Engineer: The target is a NIPSNAP family protein from Serratia ficaria, possibly just one domain of it, and the binder is a nanobody.

Target sequence: MSRVIEVLQYTLKPGSGAAFHDIMKNQSVPLHQKSGVNILRFGNSLHDPDSYYLVRSFLNSSEMESQLAQFYADACWREGPRGAIINMISESHRVVILGDSLT

Starting nanobody: EVQLVESGGGLVQPGGSLRLSCAASGFTSKKYSTAWFRQAPGKEREGVSGIHNIFRETYYADSVKGRFTISSDNAKNTVYLQMNSLRPEDTAVYYCARVVDTVTKSLDPSEYDYWGKGTLVTVSS

A model of the two together, with the target as the first chain:
Amino acid sequence: MSRVIEVLQYTLKPGSGAAFHDIMKNQSVPLHQKSGVNILRFGNSLHDPDSYYLVRSFLNSSEMESQLAQFYADACWREGPRGAIINMISESHRVVILGDSLT
Amino acid sequence: EVQLVESGGGLVQPGGSLRLSCAASGFTSKKYSTAWFRQAPGKEREGVSGIHNIFRETYYADSVKGRFTISSDNAKNTVYLQMNSLRPEDTAVYYCARVVDTVTKSLDPSEYDYWGKGTLVTVSS
């Protein structure tokens, strides 16, 4: 079965793109890796550093919901980067697609 | 201008189920938390469940965990509360509430700025 790909776009507070990326690189991405959540790509958009993308891959929709629920409930996330990340995000958009759509 | 409208309340027997809806209109904020509260006669208003739109994190009062499920439909600007295994002590007026331009995981009613008029849920044999 084709994998499921979650594509997120975050609109960040003006001027926060570099700080947000530092938190993603140094805190959030390592926590994803520790939790077994597969990040395919992440970063600031080339056209606007305050527009940020995060692309995550999952075996299927059931695993996506389970892994994400577990990740966001974890104390390392809640007591780590969560507060700073939420504070910098003004808007979030989500699209979920089949992995075959990228090939 | 801004409005929250609850619906889906009614009379149900113990062990039954109901699904409440909270339709939001007039809100322009892109970052917010929405929560359900309830108030039984002679009691203080208490938090039931909440959700915020950034990570769609959900939170529940201990008394409803495992029985109630909160969810959202962003396209319809609506938050739902699925109530299963209902008990007589769940009888109350259920209110939808929202705080904008921030998010919270608190079920403290003082943290919410906008309120609906409520919908009555009666669990009785």
């Amino acid at each position: 079965m084709s994998r499921v790909i979650e594509v997120l776009q975050y609109t960040l507070k003006p001027g926060s793109g570099a700080a947000f990326h530092d938190i993603m690189k140094n805190q959030s991405v390592p926590l994803h890796q520790k939790s077994g959540v597969n990040i395919l790509r992440f970063g600031n958009s080339l056209h606007d550093p305050d527009s940020y993308y995060l692309v995550r891959s999952f075996l299927n929709s059931s695993e996506m919901e389970s892994q994400l629920a577990q990740f966001y409930a974890d104390a390392c996330w809640r007591e780590g980067p969560r507060g700073a990340i939420i504070n910098m995000i003004s808007e979030s958009h989500r699209v979920v697609i089949l992995g075959d759509s990228l090939t | 201008e801004v409005q929250l409208v609850e619906s889906g309340g009614g009379l149900v027997q113990p062990g039954g189920s109901l699904r409440l809806s909270c339709a939001a209109s007039g809100f322009t904020s892109k970052k917010y938390s929405t929560a359900w509260f309830r108030q039984a006669p002679g009691k203080e208003r208490e938090g039931v469940s909440g959700i915020h739109n950034i990570f769609r994190e959900t939170y529940y009062a201990d008394s409803v965990k495992g029985r109630f499920t909160i969810s959202s439909d962003n396209a319809k600007n609506t938050v739902y509360l699925q109530m299963n295994s209902l008990r007589p002590e769940d009888t109350a007026v259920y209110y939808c509430a929202r705080v904008v331009d921030t998010v919270t995981k608190s079920l403290d009613p003082s943290e919410y700025d906008y309120w609906g008029k409520g919908t009555l849920v009666t669990v009785s044999s």

Which site are we discussing?

Analyst: A surface where the target's helices, including Y72 and R82, meet its strands, including Y10 and S92. Every structure and binding effect here is computed rather than measured. Numbering runs sequentially along each chain, without an antibody scheme. The starting nanobody is our first parent, the design each substitution is compared with, and it has no reliable predicted pose.

Engineer: If K31->Y in the binder's CDR1 were the only difference from the parent, would binding stay the same?

Analyst: No, it is predicted to decrease. An aromatic ring replaces a flexible, positive side chain, but neither version docks convincingly, so contacts offer no explanation.

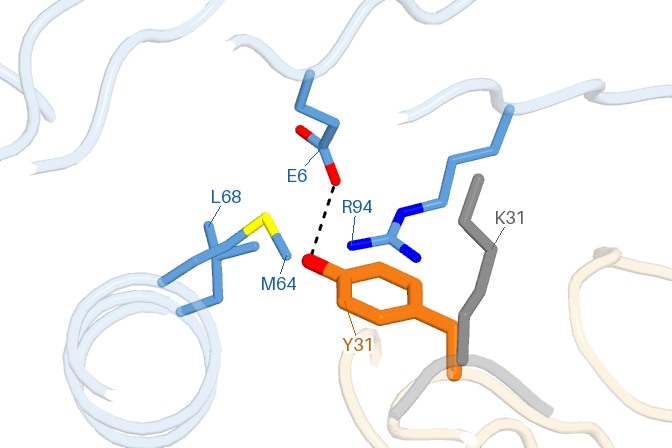
K31->Y with the parent laid onto the variant's pose, the old side chain in gray, the new in orange, and target E6, M64, L68 and R94 in blue. Dashes in these pictures mark polar contacts in a single prediction; the text goes by what most predictions agree on, which may be fewer bonds.

Engineer: Does I54->T in CDR2 damage the interface?

Analyst: Yes, binding likely suffers. Threonine keeps the branching but is smaller and more polar. The pose remains uncertain.

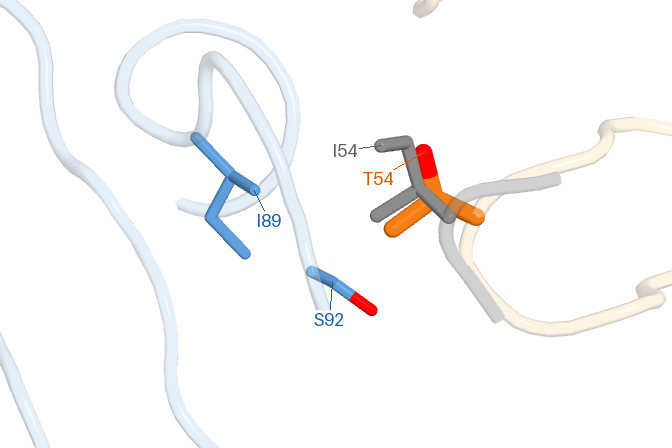
I54->T with target I89 and S92.

Engineer: How would binding shift with F55->E, also in CDR2?

Analyst: It would likely weaken. A carboxylate is costlier to bury than a phenyl ring, though without a dependable pose that explanation is tentative.

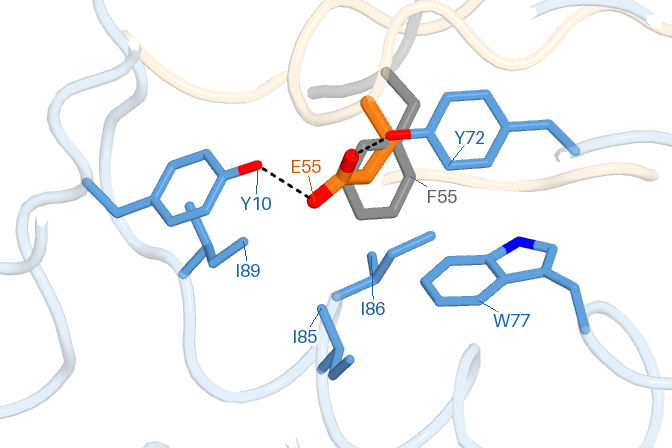
F55->E with target Y10, Y72, W77 and I86.

Engineer: Should we expect E57->A in the same loop to improve the binder?

Analyst: No, expect a decline. Alanine removes a negative charge and most of the side chain. Neither model settles what glutamate might have touched.

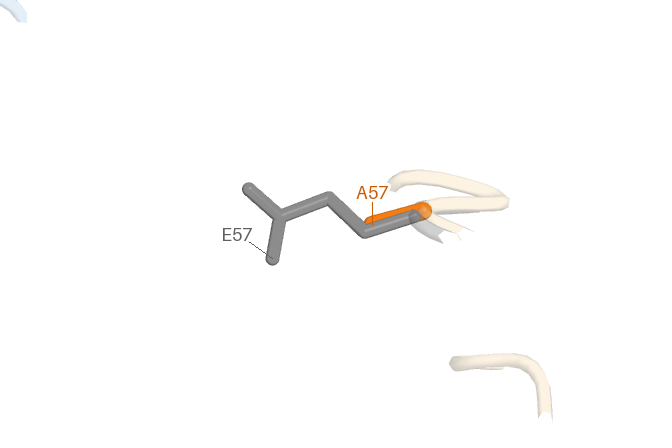
E57->A with the parent laid onto the variant's pose and no target residue close enough to draw.

Engineer: Give me a call on K31->I: keep, cut or indifferent?

Analyst: Cut; predicted binding worsens, and docking stays unresolved. Like tyrosine, isoleucine gives up lysine's charged amino group, which may matter here.

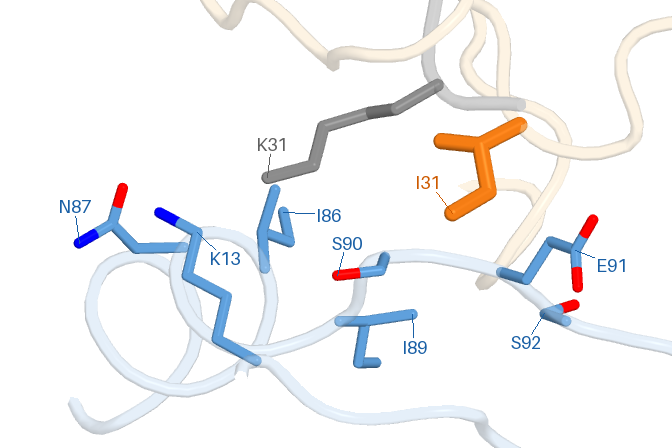
K31->I with target K13, I86, N87 and I89.

Engineer: With I54->R alone, would binding remain the same?

Analyst: No, it is expected to fall. A long, charged side chain replaces a compact hydrophobic one, with no trustworthy contacts before or after.

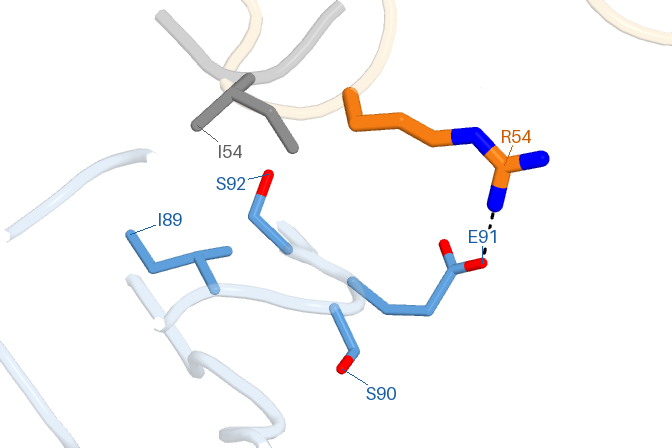
I54->R with target I89, S90, E91 and S92.

Engineer: Would I54->H harm the interface?

Analyst: Yes, it probably would. The polar ring leaves the binder's placement unclear, and like threonine and arginine it is less hydrophobic than isoleucine.

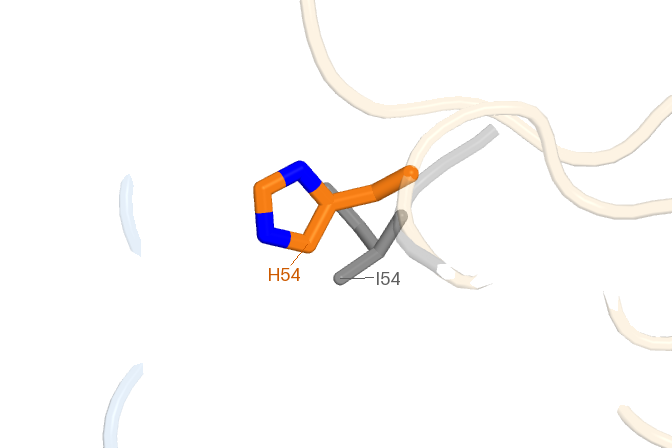
I54->H with the parent laid onto the variant's pose and no target residue near enough to show.

Engineer: Which way would binding move with F55->W?

Analyst: It would likely weaken. Tryptophan keeps the aromatic character and adds bulk, but still yields no credible pose.

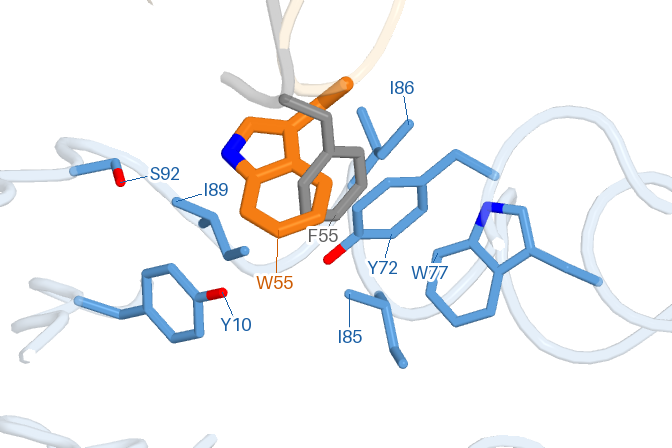
F55->W with target Y10, Y72, W77 and I86.

Engineer: If we introduce F55->L, should the binder improve?

Analyst: Yes, a large improvement is expected, and this becomes the parent. Where phenylalanine gave no reliable pose, the binder now docks with L55 against the target's Y10, Y72, W77 and I86. I infer a hydrophobic pocket with limited room: leucine fits, while phenylalanine and tryptophan may be too bulky or rigid, and glutamate too polar.

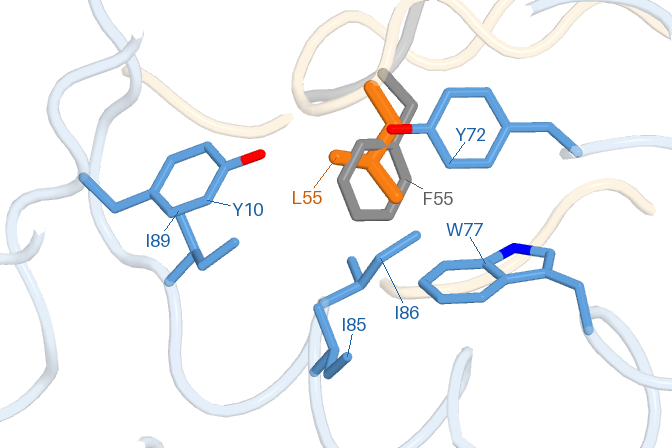
F55->L with target Y10, Y72, W77 and I86.

Engineer: What is the call on I54->K: keep, cut or indifferent?

Analyst: Cut; predicted binding is far worse. In the parent, I54 rests against the target's I89, E91 and S92. Lysine might seem a partner for E91, but the pose becomes unreliable, suggesting that isoleucine's packing matters more.

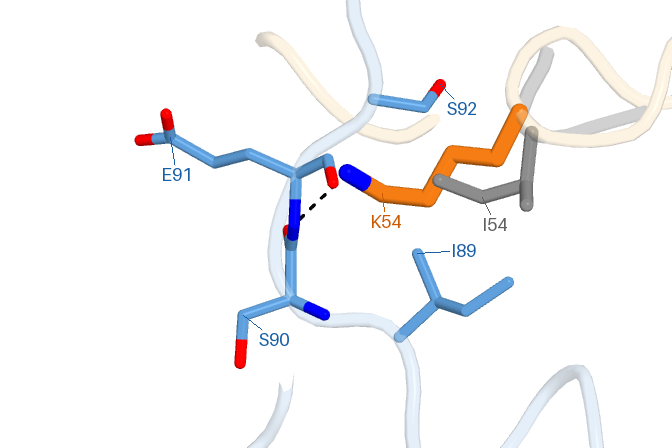
I54->K with target I89, S90, E91 and S92.

Engineer: Would binding be unchanged with K30->L in CDR1?

Analyst: No, it is predicted to drop sharply. K30 lies against the target's E91, and with leucine the binder has no clear placement. A positive side chain plausibly suits that acidic neighbour better than a hydrocarbon does.

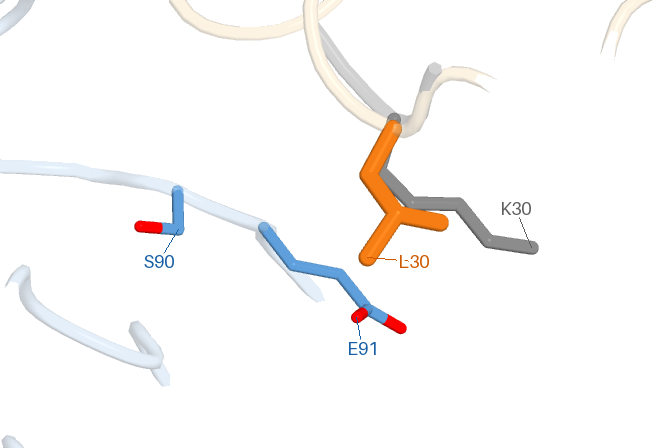
K30->L with the variant laid onto the parent's pose, showing target S90 and E91.

Engineer: Does I54->S hurt the interface?

Analyst: Yes, binding likely suffers badly. The pose that held I54 against the target's I89, E91 and S92 is no longer dependable. Small and large replacements have both fared worse, so hydrophobic contact seems to be what they lack.

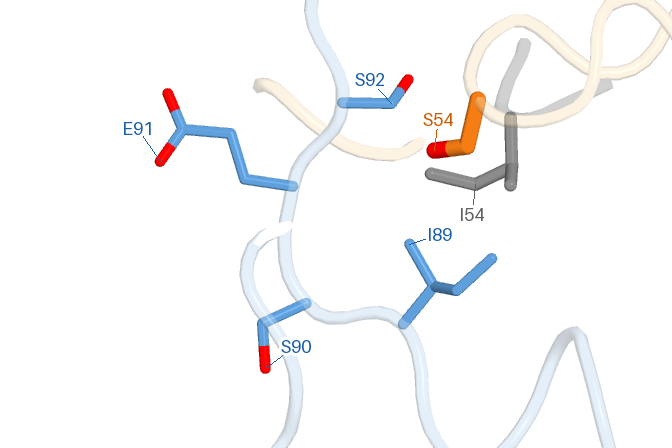
I54->S with target I89, S90, E91 and S92.

Engineer: How would binding respond to V103->T in CDR3?

Analyst: It would probably not shift, so the parent keeps valine. Both residues touch the target's I86 and N87 and make a backbone hydrogen bond to R82. Threonine has nearly valine's shape, and its hydroxyl appears to be tolerated.

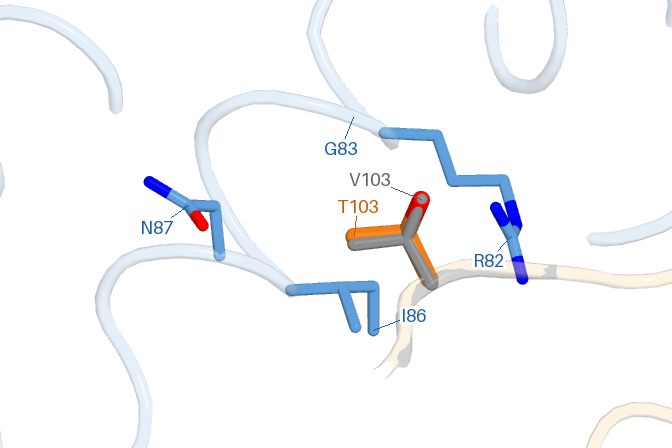
V103->T with target R82, G83, I86 and N87.

Engineer: Should we expect a gain from V103->Y?

Analyst: No, expect a steep decline. Valine's snug contact with the target's I86 and N87 and its backbone bond to R82 give way to an uncertain pose. Since threonine is tolerated, the ring's size is a likelier problem than the hydroxyl.

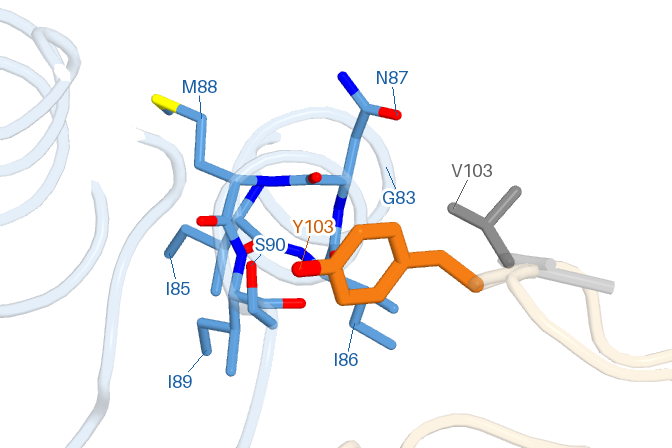
V103->Y with the variant laid onto the parent's pose, showing target G83, I86, N87 and I89.

Engineer: Keep, cut or indifferent on K105->G in CDR3?

Analyst: Keep; predicted binding improves, making this the parent. K105 presses against the target's R82, with its positive charge near both R78 and R82. Glycine only grazes R82 and presumably relieves that repulsion. The binder's I54 also gains a backbone hydrogen bond to the target's S92, which may contribute.

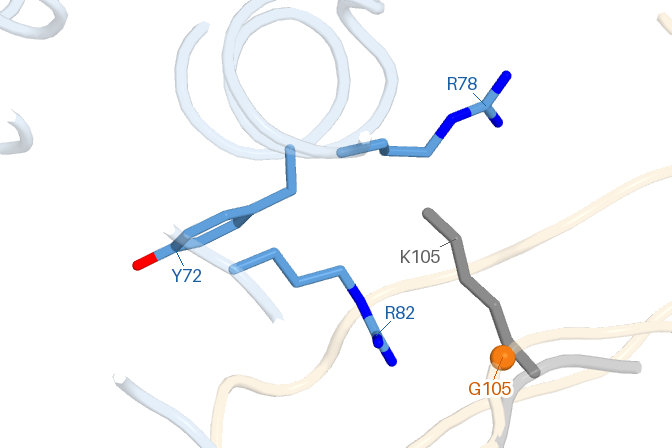
K105->G with target Y72, R78 and R82.

Engineer: If E57->D were the only change, would binding stay the same?

Analyst: No, it is predicted to increase, so it carries forward. Aspartate retains glutamate's contact with the target's Y72 and salt bridge to R82, but loses the packing against R82 and a hydrogen bond to W77.

Elsewhere, the binder's I54 gains contact with I86, L55 reaches I85, and T104 forms a backbone hydrogen bond to R82. In exchange, I54 leaves E91 and the binder's R56 loses its salt bridge to the target's E65. The shorter acid may let the loops seat better while keeping the charge that alanine removed.

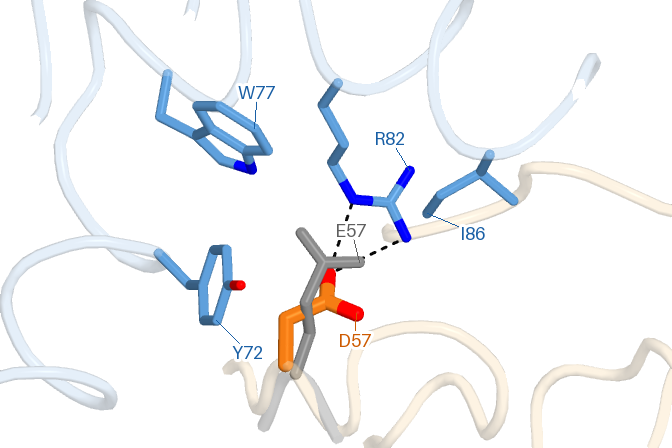
E57->D with target Y72, W77, R82 and I86.

Engineer: Which design is best overall?

Analyst: The one carrying F55->L + E57->D + K105->G. It has a confidently modelled interface and is predicted to bind far better than the start.

Final nanobody: EVQLVESGGGLVQPGGSLRLSCAASGFTSKKYSTAWFRQAPGKEREGVSGIHNILRDTYYADSVKGRFTISSDNAKNTVYLQMNSLRPEDTAVYYCARVVDTVTGSLDPSEYDYWGKGTLVTVSS

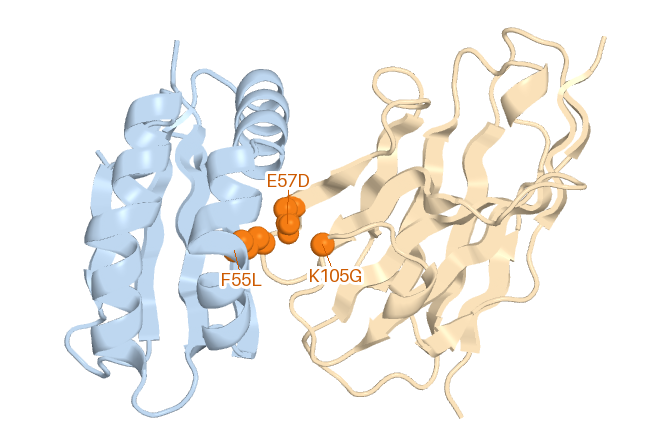
The whole final complex, with the target in pale blue, the binder in pale orange and side chains that differ from the start as orange spheres.

Engineer: What does this target want from a binder?

Analyst: The predictions favor a hydrophobic centre of the right size. Binder L55 sits among the target's Y10, Y72, W77, I85 and I86, where aromatic and acidic alternatives do worse. Beside it, I54 covers I86 and I89 and bonds through its backbone to S92; every more polar replacement tried is disfavored. Binder H52 also touches I86, though it is never varied.

Around that centre, they favor matched charges and hydrogen bonds. Binder K30 forms a salt bridge with the target's E91, and D57 forms one with R82. Binder K31 hydrogen-bonds to the backbone of target I86, N87 and I89, which may explain why lysine is preferred despite the nearby target K13.

In CDR3, they favor small side chains, valine or threonine at 103 and glycine at 105. The backbone does much of the work, with V103 and T104 bonding to the target's R82 and G105 to R78. The predictions argue against a bulky ring at 103, hydrophobic replacements for the CDR1 lysines, and a positive charge at 105 facing those arginines.